# Reading a nanobody interface on a DUF5615 protein

Let's begin with a leucine. It sits on a helix of our target, a DUF5615 domain-containing protein from Halobacteria, and the CDR2 of our starting nanobody gathers around it.

Here is the target: MEYRVLVDENTSPRVAETLRGKGITAEHVHGVLSQGADDDSIATFARTNGYVVLTHDADFLDMEVRDDVPVFYYADDTMDTYAIADRVAAVIELVPDPTDLPPVVNVNEWE

And here is the starting nanobody: EVQLVESGGGLVQPGGSLRLSCAASGFTFSKYLMSWVRQAPGKGLEWIGVIAKGGRTLYNPSLKSLVTISRDNSKNTLYLQMNSLRAEDTATYYCARVDETVYLGSVYGLDIWGQGTTVTVSS

The predicted pose of the binder on its target:
Amino acid sequence: MEYRVLVDENTSPRVAETLRGKGITAEHVHGVLSQGADDDSIATFARTNGYVVLTHDADFLDMEVRDDVPVFYYADDTMDTYAIADRVAAVIELVPDPTDLPPVVNVNEWE
Amino acid sequence: EVQLVESGGGLVQPGGSLRLSCAASGFTFSKYLMSWVRQAPGKGLEWIGVIAKGGRTLYNPSLKSLVTISRDNSKNTLYLQMNSLRAEDTATYYCARVDETVYLGSVYGLDIWGQGTTVTVSS
Repeated sequence: MEYRVLVDENTSPRVAETLRGKGITAEHVHGVLSQGADDDSIATFARTNGYVVLTHDADFLDMEVRDDVPVFYYADDTMDTYAIADRVAAVIELVPDPTDLPPVVNVNEWE
Repeated sequence: EVQLVESGGGLVQPGGSLRLSCAASGFTFSKYLMSWVRQAPGKGLEWIGVIAKGGRTLYNPSLKSLVTISRDNSKNTLYLQMNSLRAEDTATYYCARVDETVYLGSVYGLDIWGQGTTVTVSS
């Protein structure tokens, strides 16, 4: 099973572009959902279409919002676009089968 | 009871090599990502790396050339191979289990820790 990454509205579309350049299937929410889609709509789309959501929004970590959708999370909103994409790619290399991915993976810088 | 027990620490000369083991019990080892962490005397915790269920690894970039993490799921054992050891590698080395949340490159999200095994690199 291949990874599909959905980049949420609070993250630059350039992250999705960079992931695609690395050979990873990725879309930005504005490319696949109506502008202004709420977290419930994003989660439903991701679950239905087998996406892992990449988000900066800590509210998305709530089990009721997330509803079993796996998440790549970053807390540091100053992370460079290439750094975010590199960390996501590193996790995908670590766990090549998305069904083995833990529910939330924090892709922040090293600490 | 859930347990992690490290072994293999001791005194080693600079430039030497050492292999640490971590015996796991009380949980299904093969289902968990596992991590190594170290703490030099008087310093904070330093994440070394993580190994996935199938054996793929991700390392702290500053330590990547020194370490290799491996696992034997049939023996419920995690390993840390260290090479070209230096005085600054003197530390207590801990094996730890990754909880529900993976904090890539950090010590957070590690829910079960061993007692640690001490490595001293000295002439």

Numbering runs sequentially along each chain, with no antibody scheme, so that leucine is Leu94. Nearby, the binder's CDR3 pairs with a target strand, Val104 to Asn106. Every structure and outcome here is computed, not measured. We compare each mutant of the binder with the baseline, the best design so far.

## 1. Position 103

My guess from the prediction is that lysine in place of Tyr103 greatly weakens binding. This CDR3 tyrosine rests against target Asn106, and a flexible, charged chain may be a poor substitute for its ring. The mutant has no reliable pose to inspect.

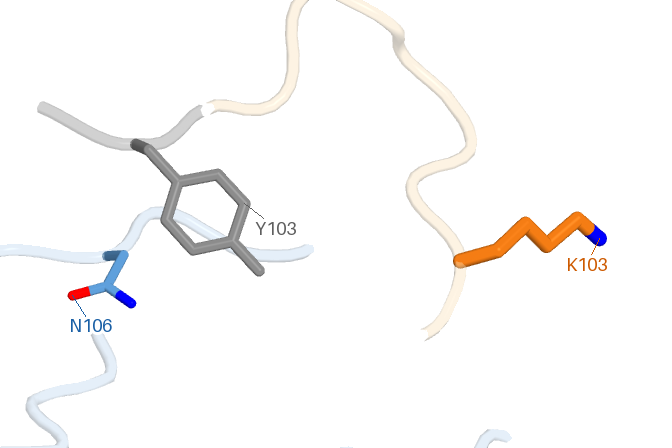
Lysine (orange) in place of Tyr103 (gray), laid onto the earlier design's pose, with target Asn106 (blue). Each close-up shows one of several predicted models, with close polar atoms joined by dashes; the text goes by what most predictions agree on, which may be fewer bonds.

## 2. Position 58

All told, the mutant with valine in place of Leu58 is predicted to bind far more weakly. This CDR2 leucine touches target Ala90, Leu94 and Trp110. Valine may be too short for that hydrophobic patch, although the mutant cannot be placed with confidence.

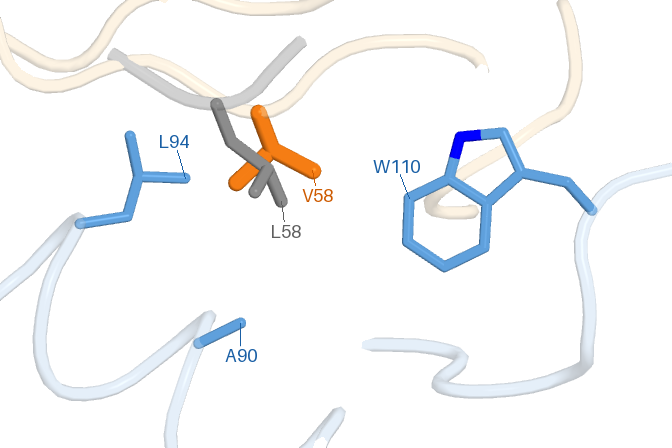
Valine in place of Leu58, with target Ala90, Leu94 and Trp110.

## 3. Position 100

Applied to this binder, valine in place of Glu100 is predicted to be highly detrimental. This CDR3 glutamate only grazes target Pro102, Pro103 and Val104, and the mutant's pose is uncertain, so contacts don't explain the loss.

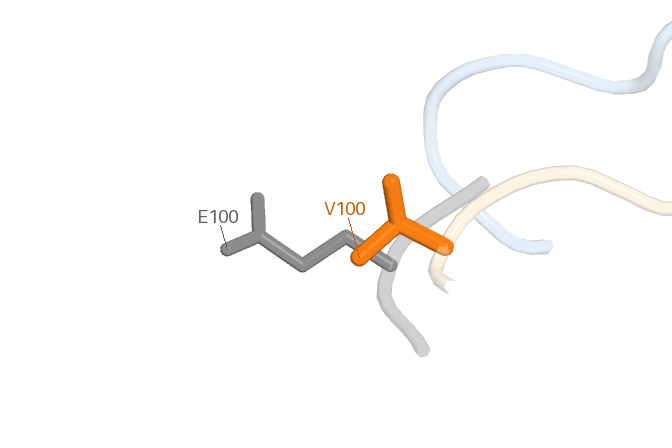
Valine in place of Glu100, with no target residue near enough to draw.

## 4. Positions 56 and 99

The mutant with asparagine in place of Arg56 and glycine in place of Asp99 is expected to bind more tightly than the baseline. In CDR2, arginine lies against target Leu94 and Pro96. Asparagine keeps the Leu94 contact and hydrogen-bonds to the backbone of target Glu93.

Position 99, in CDR3, has no lasting target contact either way, and binder Gly105 loses its backbone hydrogen bond with target Glu111. Asparagine's new bond may help, or glycine may relax the loop; we can't separate them. Both mutations carry forward.

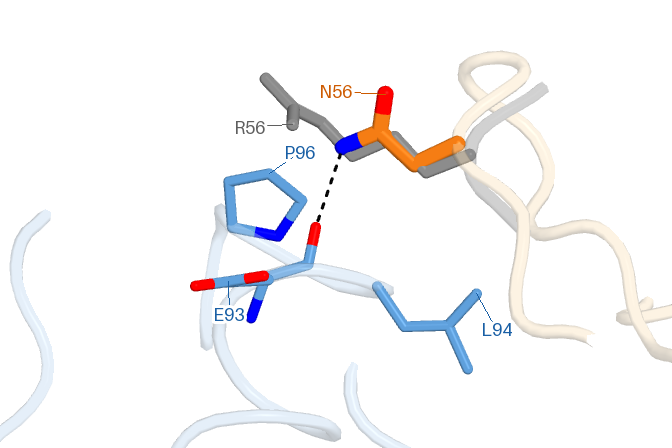
Asparagine in place of Arg56, with target Glu93, Leu94 and Pro96.

## 5. Position 52

With glycine in place of Ala52, the modelled nanobody behaves as a compromised binder. Alanine's methyl group, in CDR2, presses on target Leu94, which glycine hardly reaches. Binder Leu33 and Leu104 pick up target Val95 and Val91 respectively, but apparently that doesn't compensate.

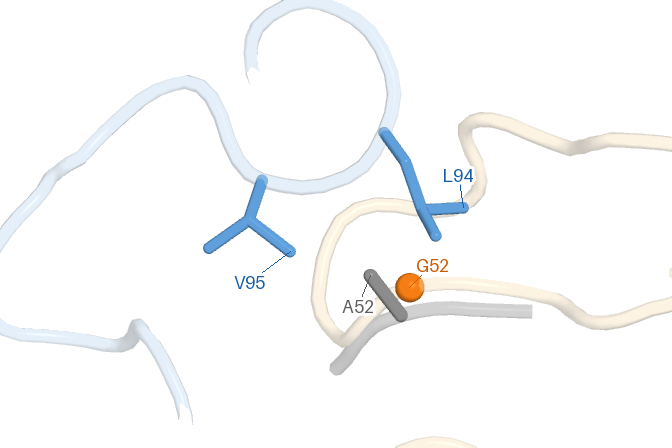
Glycine in place of Ala52, with target Leu94 and Val95.

## 6. Positions 33 and 103

Note that phenylalanine in place of both Leu33 and Tyr103 is expected to weaken the complex. In CDR1, position 33 keeps target Pro102 and adds Val95. In CDR3, position 103 loses its hydroxyl but still meets target Asn106. These contacts don't account for the decline, and either mutation could be responsible.

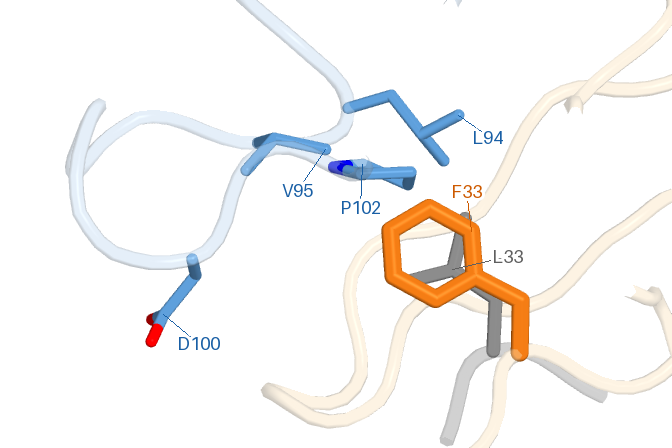
Phenylalanine in place of Leu33, with target Leu94, Val95, Asp100 and Pro102.

## 7. Positions 50 and 58

My reading of the prediction is that tryptophan in place of Val50, with isoleucine in place of Leu58, sharply weakens binding. Position 50 stays on target Leu94, while position 58 moves there from its current partner, target Trp110. The two CDR2 side chains may crowd each other, but neither mutation is tested alone.

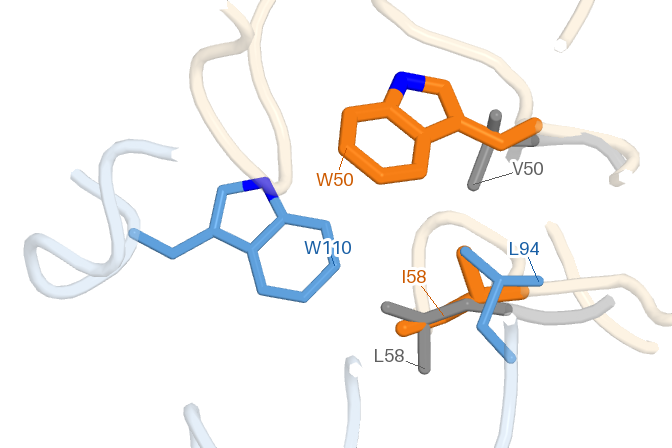
Isoleucine in place of Leu58 and tryptophan in place of Val50, with target Leu94 and Trp110.

## 8. Position 100

All told, the mutant with isoleucine in place of Glu100 is computed to bind more weakly. Both side chains lean on target Pro103, so contacts again offer no explanation. As with valine, perhaps the loop suffers from losing a charge or gaining a branch near its backbone.

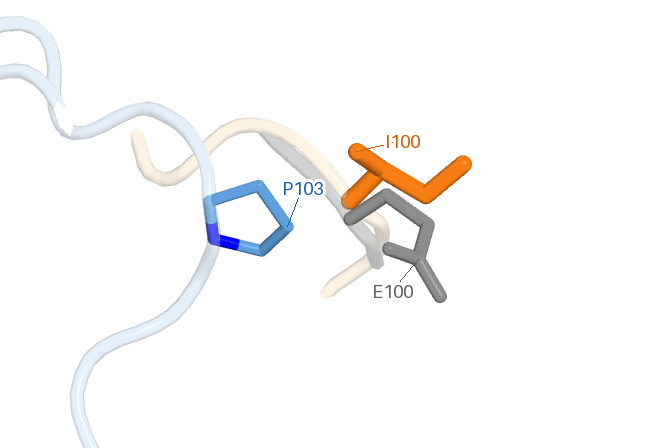
Isoleucine in place of Glu100, with target Pro103.

## 9. Position 104

In this binder, threonine in place of Leu104 is predicted to be very damaging. Both residues hold CDR3 to target Asn106 backbone to backbone. Threonine adds another hydrogen bond there but gives up leucine's contact with target Trp110, suggesting that hydrophobic bulk matters more than the extra bond.

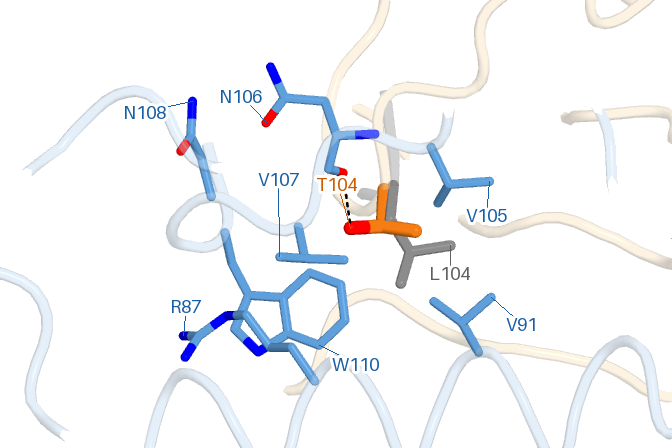
Threonine in place of Leu104, with target residues including Val91, Asn106 and Trp110.

## 10. Position 104

The mutant with tyrosine in place of Leu104 is expected to bind about as well as the baseline. On the target, it keeps the Asn106 backbone bond and trades Trp110 for helix residues Arg87, Ala90 and Val91. One packing surface seems to substitute for another, and leucine stays.

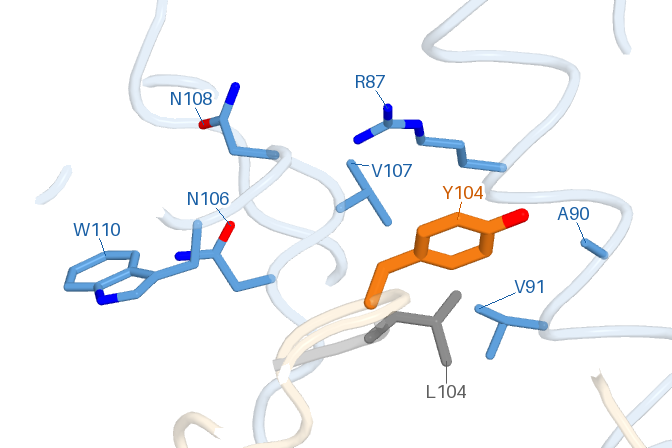
Tyrosine in place of Leu104, with target residues including Arg87, Ala90, Val91 and Asn106.

## 11. Position 58

With methionine in place of Leu58, the modelled nanobody behaves as an improved binder. Where the baseline's leucine meets only target Trp110, methionine also reaches Ala90 and Leu94. Binder Leu104 gains target Val91 as well. A long, flexible side chain plausibly spans this patch better, which fits valine's poor showing. Methionine joins the baseline.

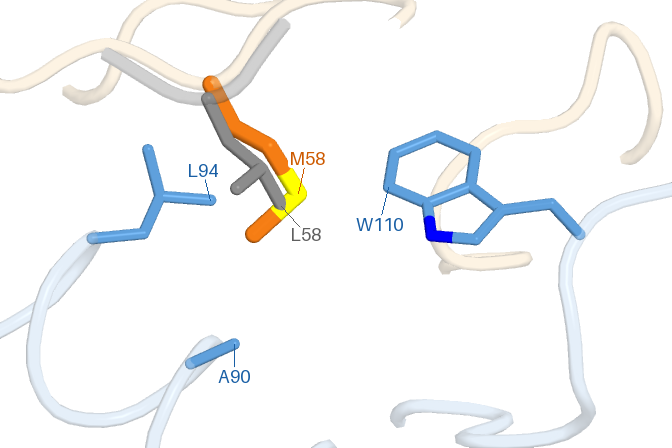
Methionine in place of Leu58, with target Ala90, Leu94 and Trp110.

## 12. Position 56

Note that leucine in place of Asn56 is expected to weaken the complex greatly. Leucine touches target Leu94 and Pro96, as arginine does in the starting design, but its side chain cannot hydrogen-bond to target Glu93. Binder Leu104 also loses its backbone bond with target Asn106. Asparagine's polar contact may therefore help seat the whole nanobody.

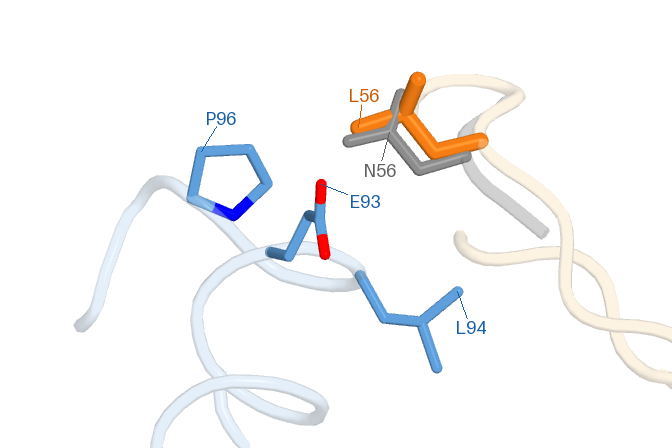
Leucine in place of Asn56, with target Glu93, Leu94 and Pro96.

## 13. Position 102

My guess from the model is that phenylalanine in place of Val102 strengthens binding. This CDR3 position keeps its packing against target Pro102 and Val105 and its backbone bonds with target Val104 and Asn106. The ring also reaches target Leu94, apparently bridging strand and helix. Elsewhere, binder Leu33 gains target Val95, while binder Met58 lets go of target Trp110. Phenylalanine carries forward.

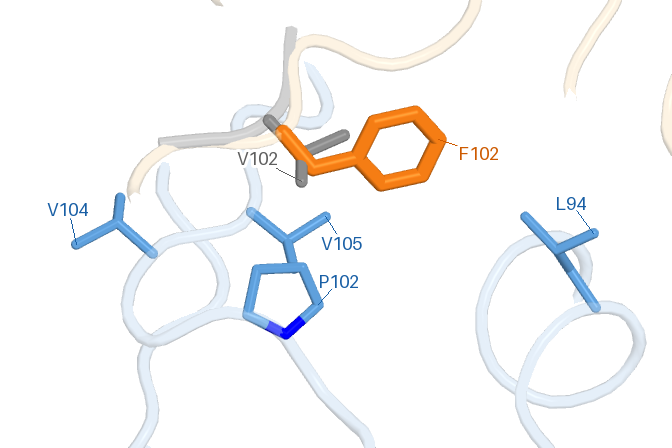
Phenylalanine in place of Val102, with target Leu94, Pro102, Val104 and Val105.

## 14. Positions 33 and 104

All told, the mutant with tyrosine in place of Leu33 and tryptophan in place of Leu104 is predicted to bind far more weakly. Tyrosine adds a hydrogen bond to the backbone of target Asp100. Tryptophan adds target Ala90 but loses the bond that leucine's backbone now makes to target Arg87.

Although binder Asn56 gains a bond to the backbone of target Leu94, binder Met58 loses target Ala90 and Leu94, and binder Glu100 loses target Pro103. The added bulk may shift the interface, but we can't blame either mutation individually.

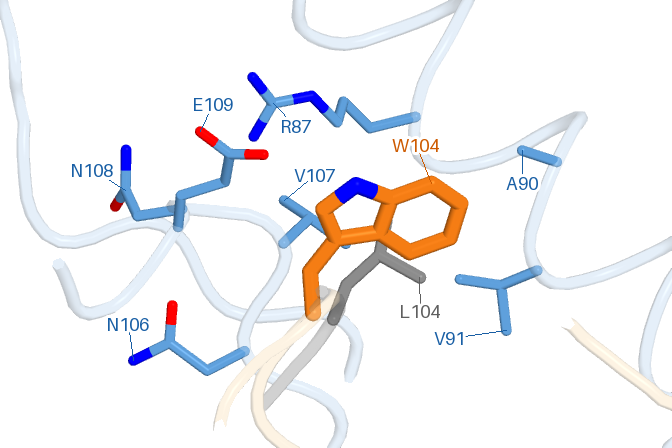
Tryptophan in place of Leu104, with target residues including Arg87, Ala90, Val91 and Asn106.

## 15. Position 104

Applied to this binder, isoleucine in place of Leu104 is predicted to be roughly neutral. On the target, it keeps Val91 and the Asn106 backbone bond while exchanging Arg87 for Val107 and Trp110. Isoleucine branches as threonine does, so threonine's trouble is more likely its small size or polarity. We keep leucine.

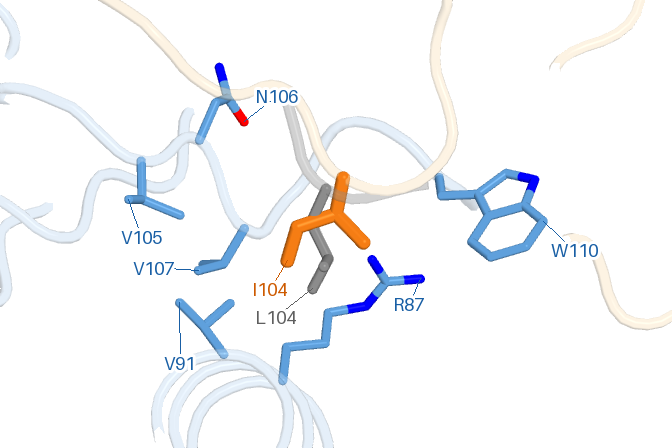
Isoleucine in place of Leu104, with target residues including Val91, Asn106, Val107 and Trp110.

## 16. Position 57

The mutant with aspartate in place of Thr57 is expected to bind much as the baseline does. Either residue merely brushes target Leu94, which may be why this CDR2 position tolerates a charge. Threonine stays.

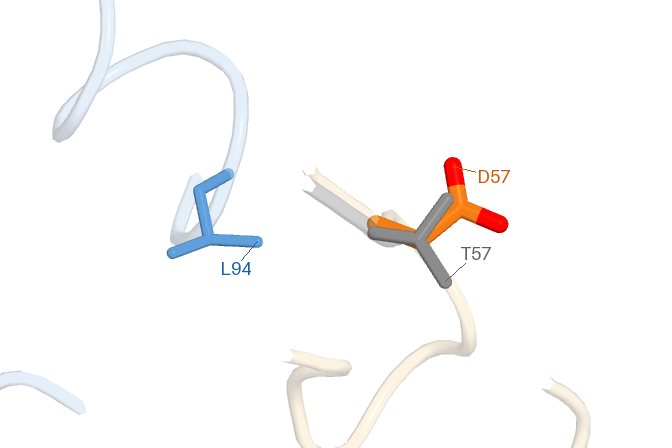
Aspartate in place of Thr57, with target Leu94.

## What this target wants

The best design overall is mutant 13, which carries Asn56, Met58, Gly99 and Phe102. It has a confidently modelled interface and is predicted to bind far better than the start.

Here is its sequence: EVQLVESGGGLVQPGGSLRLSCAASGFTFSKYLMSWVRQAPGKGLEWIGVIAKGGNTMYNPSLKSLVTISRDNSKNTLYLQMNSLRAEDTATYYCARVGETFYLGSVYGLDIWGQGTTVTVSS

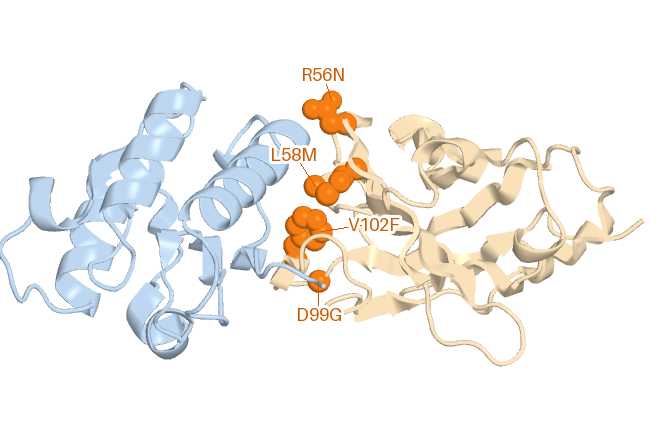
The whole final complex, with the target pale blue, the binder pale orange and the side chains that differ from the start as orange spheres.

The predictions favor surrounding target Leu94 with fitted hydrophobic side chains: the binder's compact Val50 and Ala52, long Met58 and aromatic Phe102. At the rim, they favor a short hydrogen-bond donor at binder position 56 for the backbone of target Glu93. Binder Lys53 forms a salt bridge with target Asp100, though no mutant tests it.

Along the target strand, they favor keeping CDR3's backbone pairing, with glutamate at binder position 100, tyrosine at 103, and leucine, isoleucine or tyrosine at 104. They argue against shrinking positions 52 and 58, putting branched hydrophobic residues at 56 or 100, or using lysine at 103 or threonine at 104. Large rings at 33 and 50, and tryptophan at 104, also deserve caution, although that evidence comes only from double mutants.